Researcher: The site on this DUF4286 family protein is a stretch of beta sheet where greasy side chains lie among small polar ones, with charges around the rim. How does a minibinder cover the greasy parts while satisfying the polar ones?

The target is MISYNVSVTIDSEIEQEWVEWMKTIHIPDVMATGCFTEYRFYKLMKPEDEEGLTFIMQYKALTMEDYHRYSTDHAPALQQETHKRYKDRFVAFRTIMVEV

The starting binder is NVKERAIDEFEDAYGNRITADVERYDDHIILDLDIKLGDSTDSLQKFAKFFAEEFAEAMGLDNPKIVTGLADILLLIMQNMKDGKFRIKININI

The two are predicted to dock like this:
Amino acid sequence: MISYNVSVTIDSEIEQEWVEWMKTIHIPDVMATGCFTEYRFYKLMKPEDEEGLTFIMQYKALTMEDYHRYSTDHAPALQQETHKRYKDRFVAFRTIMVEV
Amino acid sequence: NVKERAIDEFEDAYGNRITADVERYDDHIILDLDIKLGDSTDSLQKFAKFFAEEFAEAMGLDNPKIVTGLADILLLIMQNMKDGKFRIKININI
């Protein structure tokens, strides 16, 4: 089992629009690739005196081959779509984990 | 793509250590971290923020979302690792 993790830190002004876009458009498009079997979408809870708005996406792939298919065949177009819509409004951090 | 590479080591008073190998490209950074956790988890938030601030300064990155976001994910990762020594690669879009 592979966990493809995307952490996104955004401008607070776009939170509601970005969350709605993620839930109704971007996540469905990622899942429609068939490369992942499930996902989780989290808002990172921080103490109220700490600033910054970070969300975490976890996409689960059965195999590394499924992840590589996503990364090669689908990720560029999907990431370009996010960049076009939210340029300069977010920073994304991506990691890959393997369940042991 | 223009590539810039640097290796740095960061350590706090509690034995937490990160060795960072950084590759910078025009539109992203690959941050390859070798992490050794100290004996206490109480200092991890400060250590994650310290590293994120030092990393952003060293790279000349003037986007506060990079410091905030990197500190957030490092803290999350370090708090959830059962093994006190591990390696992680992070792709950062800039």

Modeller: It starts by laying helix 2 across the sheet and pairing strand 5 with the sheet's edge. These structures and binding outcomes are all predictions, with no measurements behind them. Every swap is in the binder, and each variant is compared with the reference, the best design so far.

Researcher: How does the variant with L70K, D72W and N91D fare?

Modeller: Far worse, with no reliable binding pose predicted. In the reference, L70 rests on target F93, D72 forms a salt bridge with target K46 and a hydrogen bond to T54, and N91 pairs backbones with target R94. Putting charge against an aromatic ring or removing the salt bridge could each hurt, but the swaps can't be separated.

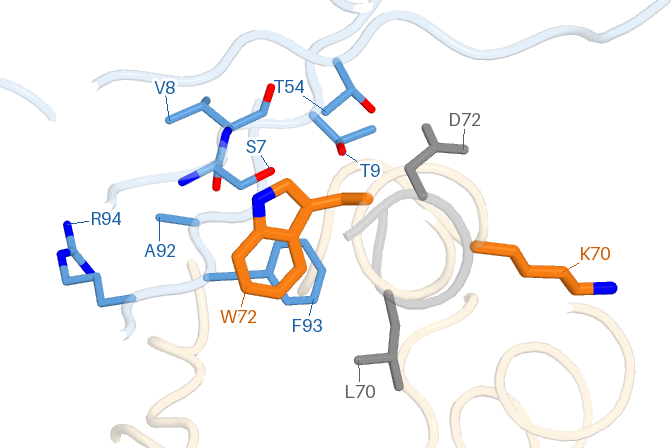
D72W and L70K laid onto the earlier pose near target T54 and F93, with old side chains gray, new ones orange and target residues blue. The close-ups each come from a single predicted structure, whose polar contacts are dashed; only those that persist from model to model count as bonds in the text.

Researcher: Does the variant with Q45R and N91M bind less well?

Modeller: No, it is predicted to bind better, and becomes the reference. On helix 1, Q45 hydrogen-bonded to target E50, whereas R45 lies against both P47 and E50 in that loop. M91 keeps the backbone bond to target R94 and adds side-chain contact. Either longer side chain may help by covering more surface.

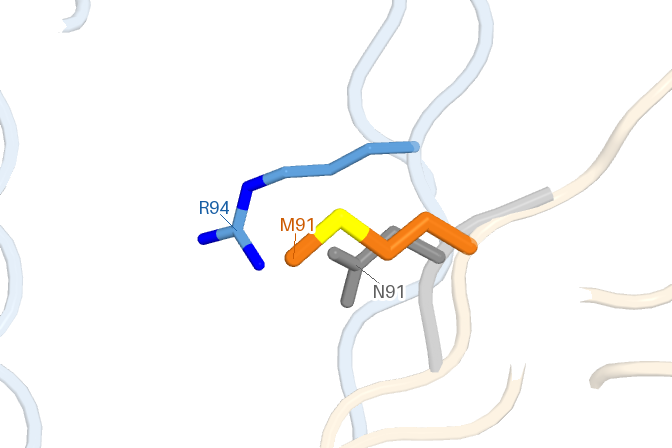
N91M beside target R94.

Researcher: Could L70Q, I90T and I92V cost the binder some grip?

Modeller: Yes, the predicted grip loosens sharply, leaving no dependable pose. All three original side chains touch target F93, and I90 also reaches T95. Making them more polar or smaller plausibly strips the ring of its hydrophobic cover.

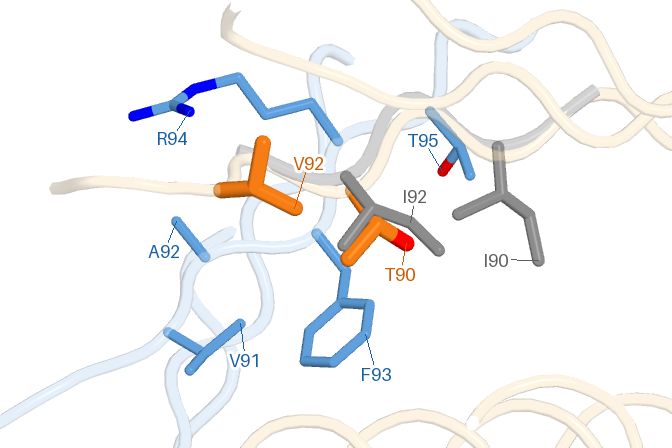
I90T and I92V laid onto the earlier pose near target F93 and T95.

Researcher: Would you expect G69F, L70K and M91K to destabilise the complex?

Modeller: Yes, probably severely, and the binder's placement becomes uncertain. G69 on helix 2 only grazes target T9, T54 and F93, so a ring there may not fit. The lysines would put positive charge beside target F93 and R94. Any of these could be responsible.

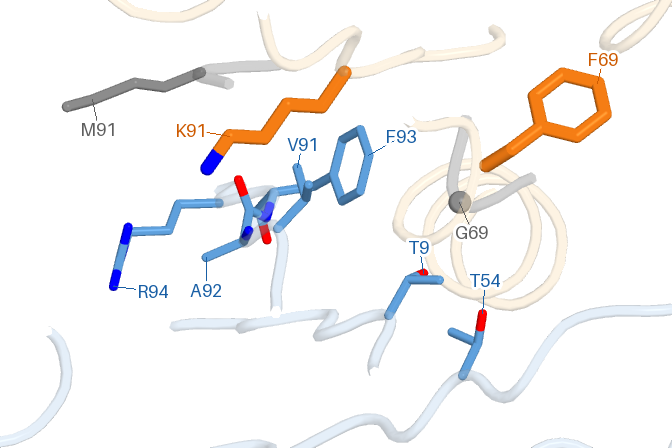
M91K and G69F laid onto the earlier pose near target T9, T54, F93 and R94.

Researcher: Any binding benefit from K65R?

Modeller: None, it is a predicted liability. K65 on helix 2 lies among target T9, I10, R89, F90 and V91, and forms a salt bridge with D11. Arginine keeps that bridge and adds a hydrogen bond to the target's R89 backbone, but loses close packing with I10 and D11. The slimmer lysine seems to fit better.

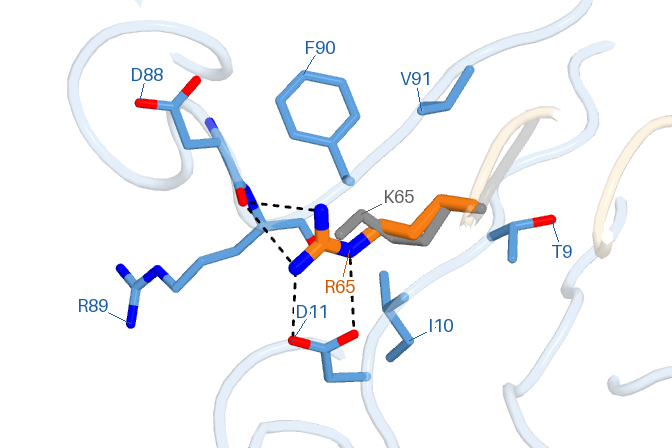
K65R among target T9, I10, D11 and D88 to V91.

Researcher: Evaluate the effect of L70D and D72W on affinity.

Modeller: Predicted affinity falls steeply, and no convincing pose emerges. Aspartate would replace the leucine against target F93, while tryptophan cannot reproduce the bridge from D72 to target K46. Every polar replacement of L70 so far accompanies a large loss, though always alongside other swaps.

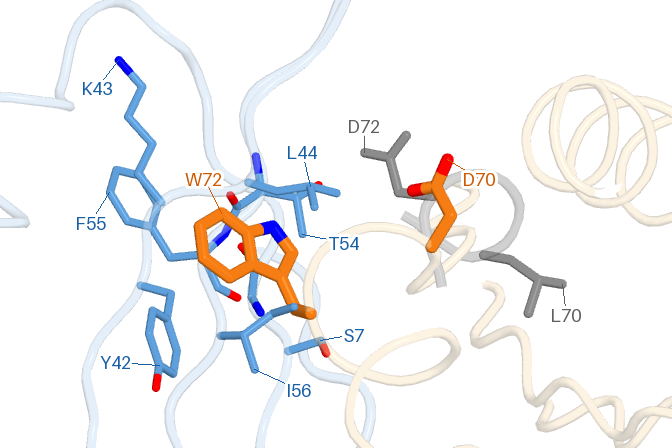
D72W and L70D laid onto the earlier pose near target S7, L44, T54 and I56.

Researcher: How does R45L fare against the reference?

Modeller: It is predicted to fare worse. Leucine still touches target E50 but no longer reaches P47, and binder I88 loses target T95. Arginine's length and positive charge probably suit this acidic loop better.

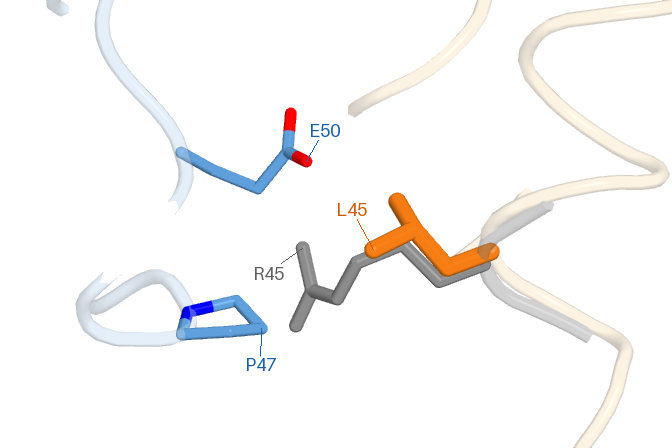
R45L near target P47 and E50.

Researcher: Does the I73H variant bind less well?

Modeller: No, its modelled binding is better, so it becomes the reference. I73 on helix 2 sat against target S7 and F93. Histidine keeps that packing and hydrogen-bonds to target S7 and T95, apparently satisfying hydroxyls that isoleucine could only cover. Nearby, binder L76 gains target I56, and target T95 trades binder I88 and I90 for contact with I77 and a backbone hydrogen bond from K89.

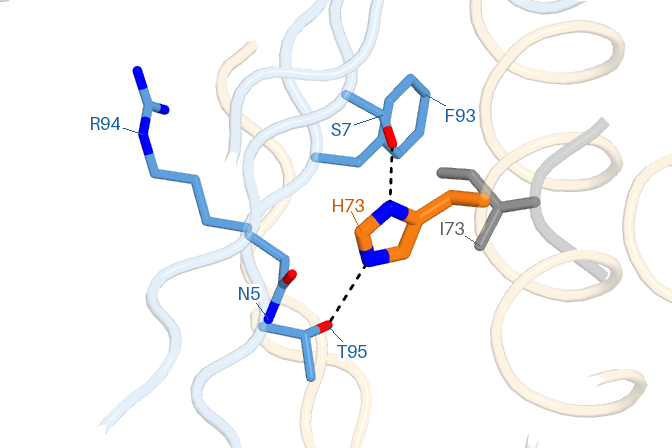
I73H near target S7, F93 and T95.

Researcher: Could T68I, M91D and N93D weaken the grip?

Modeller: No, the predicted grip tightens, and all three carry forward. On helix 2, I68 touches target T9 and G52 as threonine did. D91 keeps the backbone bond to target R94. D93 retains the pairing with target A92, turns asparagine's hydrogen bond with R94 into a salt bridge, and adds a hydrogen bond to H83. Charge complementarity is a plausible reason, though no swap is isolated. Aspartate at 91, also in the first variant, is evidently tolerable here.

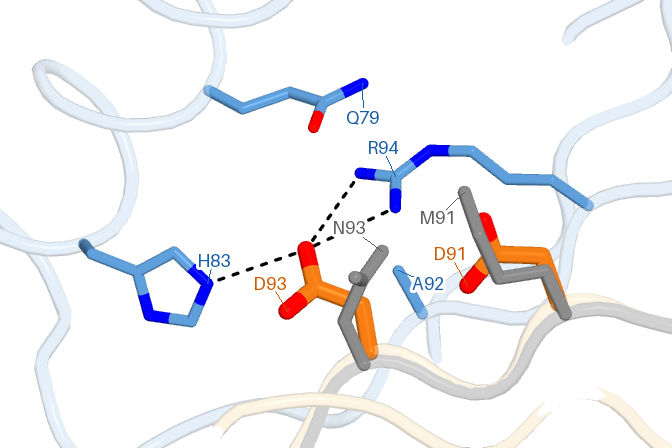
N93D and M91D near target H83, A92 and R94.

Researcher: Would you expect E53K and E57K to destabilise the complex?

Modeller: Yes, it is likely much less stable. Neither helix 1 position has a lasting target contact before or after. Binder K49 gains a salt bridge to target E50, but strand 5 loses its links from K89, D91 and I92 to target T95, R94 and F93. The charge reversals may act indirectly.

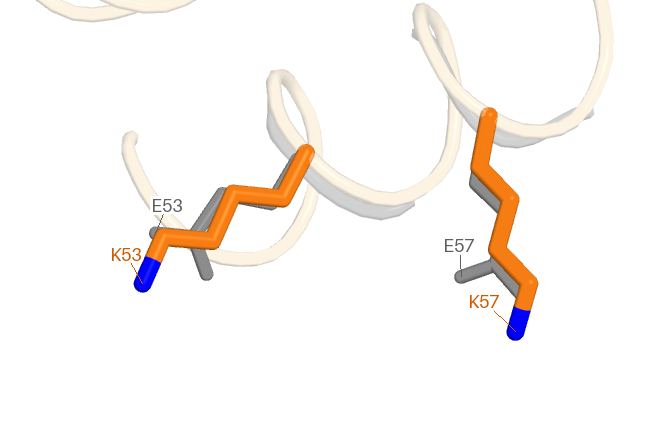
E53K and E57K, with no target residue close enough to draw.

Researcher: Any binding benefit from R17K?

Modeller: None, the prediction is worse. This strand 3 position stays off the interface with either residue. Contacts shift elsewhere, with binder R87 replacing K89 at target T95 and D91 losing target R94, but nothing local explains why.

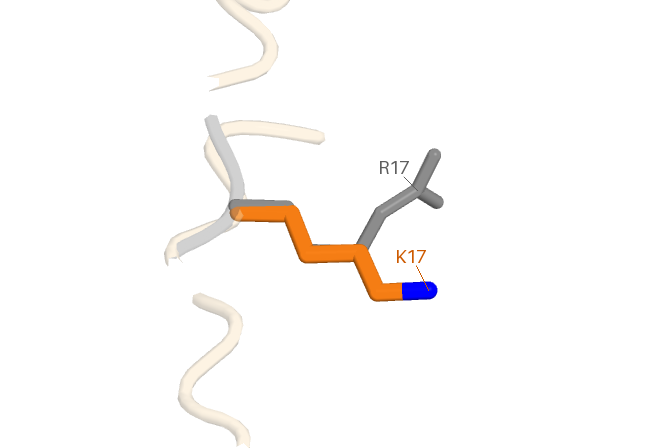
R17K, with no target residue within drawing range.

Researcher: What does L76V do to affinity?

Modeller: Computed affinity drops sharply. Valine still touches target I56, but strand 5 slips along the sheet edge: binder K89 now pairs with target R94, and D91 with A92. Binder I77 also loses target T95. The shorter, branched side chain may seat helix 2 less well.

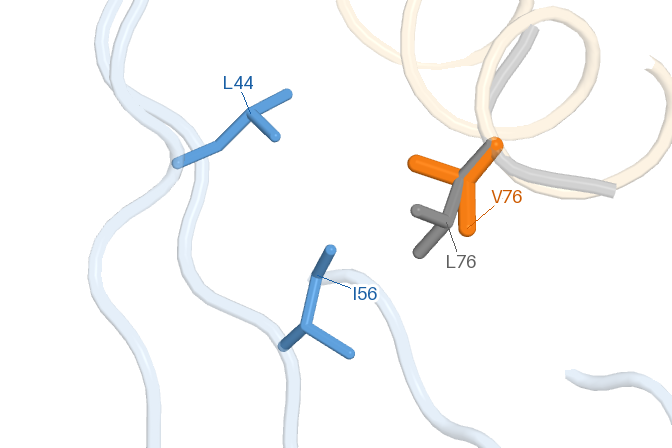
L76V near target L44 and I56.

Researcher: Briefly, how does R24K fare?

Modeller: Far worse, as modelled. Neither residue at this strand 3 position holds on to the target, yet strand 5 slips just as with L76V. The contacts don't reveal the cause, and they show that the slip isn't specific to position 76.

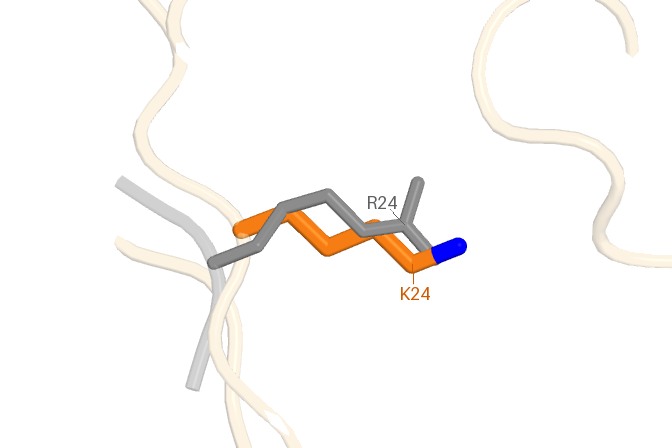
R24K, with no target residue near enough to show.

Researcher: Does the I94L variant bind less well?

Modeller: No, it is predicted to bind about as well, and the reference stays. Both residues only brush target H83 from the binder's tail, so their shape probably matters little.

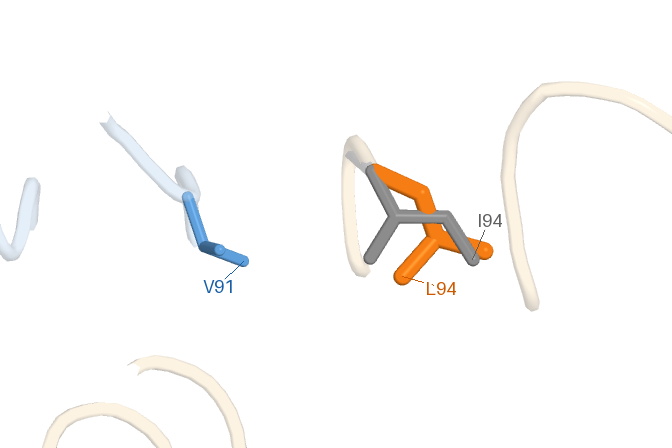
I94L near target V91.

Researcher: Could K46E, F50S and E57K cost some grip?

Modeller: No, the predicted grip is about the same, and they aren't kept. None of these helix 1 positions had a persistent target contact. Binder E46 now approaches the like-charged target E50 without an evident net penalty. Since E57K is tolerated here, the earlier loss may stem from E53K or from the two reversals together.

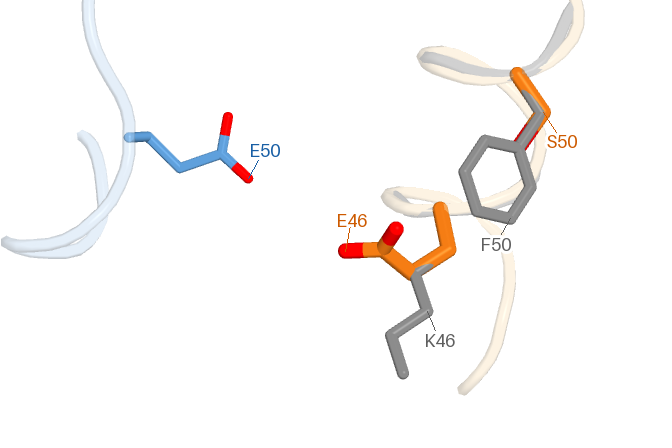
K46E and F50S near target E50.

Researcher: Would you expect A58E and L76V to destabilise the complex?

Modeller: Yes, probably greatly, with no trustworthy pose remaining. A58 on helix 1 is away from the interface, while L76 rests against target I56. L76V does badly alone, so the glutamate's share is unclear.

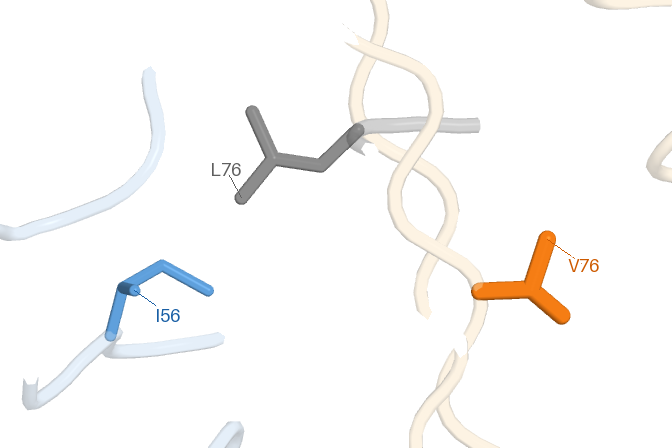
L76V laid onto the earlier pose beside target I56.

Researcher: Any binding benefit from A6K?

Modeller: None, it is expected to hurt. This strand 1 position makes no regular target contact as either residue, so the contacts leave the loss unexplained.

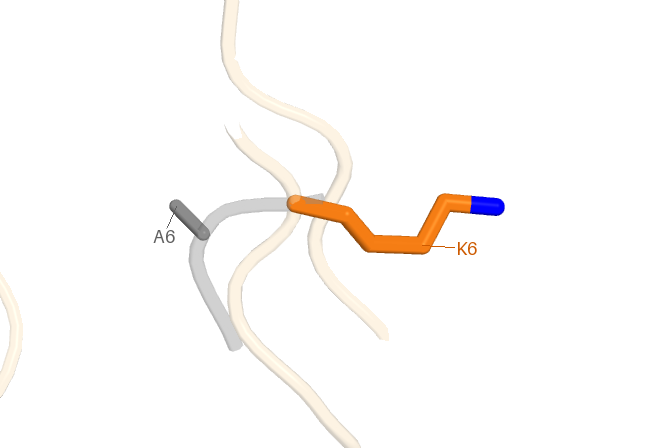
A6K, with no target residue close enough to draw.

Researcher: Evaluate the effect of T19I, V67S and I94L on affinity.

Modeller: Predicted affinity decreases greatly, and the pose is unresolved. T19 on strand 3 and V67 on helix 2 don't engage the target, and I94 only skims target H83. I94L alone is neutral, which points toward the other two, perhaps through the binder's own fold.

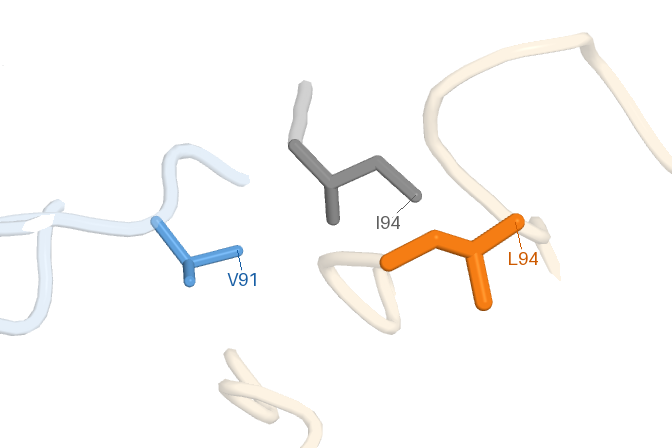
I94L laid onto the earlier pose near target V91.

Researcher: Which design is best overall?

Modeller: The one carrying Q45R, T68I, I73H, N91D and N93D. It is predicted to bind far better than the start, with a confidently modelled interface.

Its sequence is NVKERAIDEFEDAYGNRITADVERYDDHIILDLDIKLGDSTDSLRKFAKFFAEEFAEAMGLDNPKIVIGLADHLLLIMQNMKDGKFRIKIDIDI

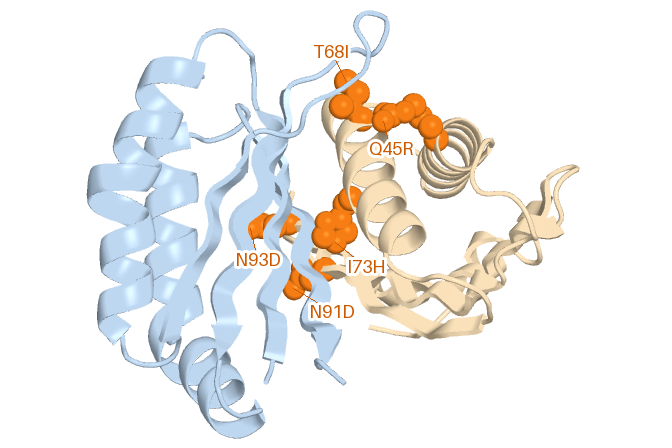
The final complex, with the target pale blue, the binder pale orange and side chains that differ from the start as orange spheres.

Researcher: So what does this target want from a binder?

Modeller: The predictions favor hydrophobic cover for target F93 from binder L70, I90 and I92, with leucine at 76 against target I56. Beside that patch, they favor histidine at 73, which both packs and bonds to target S7 and T95. Around the rim, the best design sets binder K65 against target D11, D72 against K46, D93 against R94 and H83, and R45 along P47 and E50. Its strand 5 pairs with the sheet edge, D91 opposite target R94 and D93 opposite A92.

They disfavor arginine at binder position 65, leucine at 45 and valine at 76. On weaker evidence from combined swaps, avoid polar residues at 70, smaller ones at 90 and 92, and bulky rings at 69 or 72. Distant positions need care too, since even conservative swaps at 17 and 24 weaken predicted binding.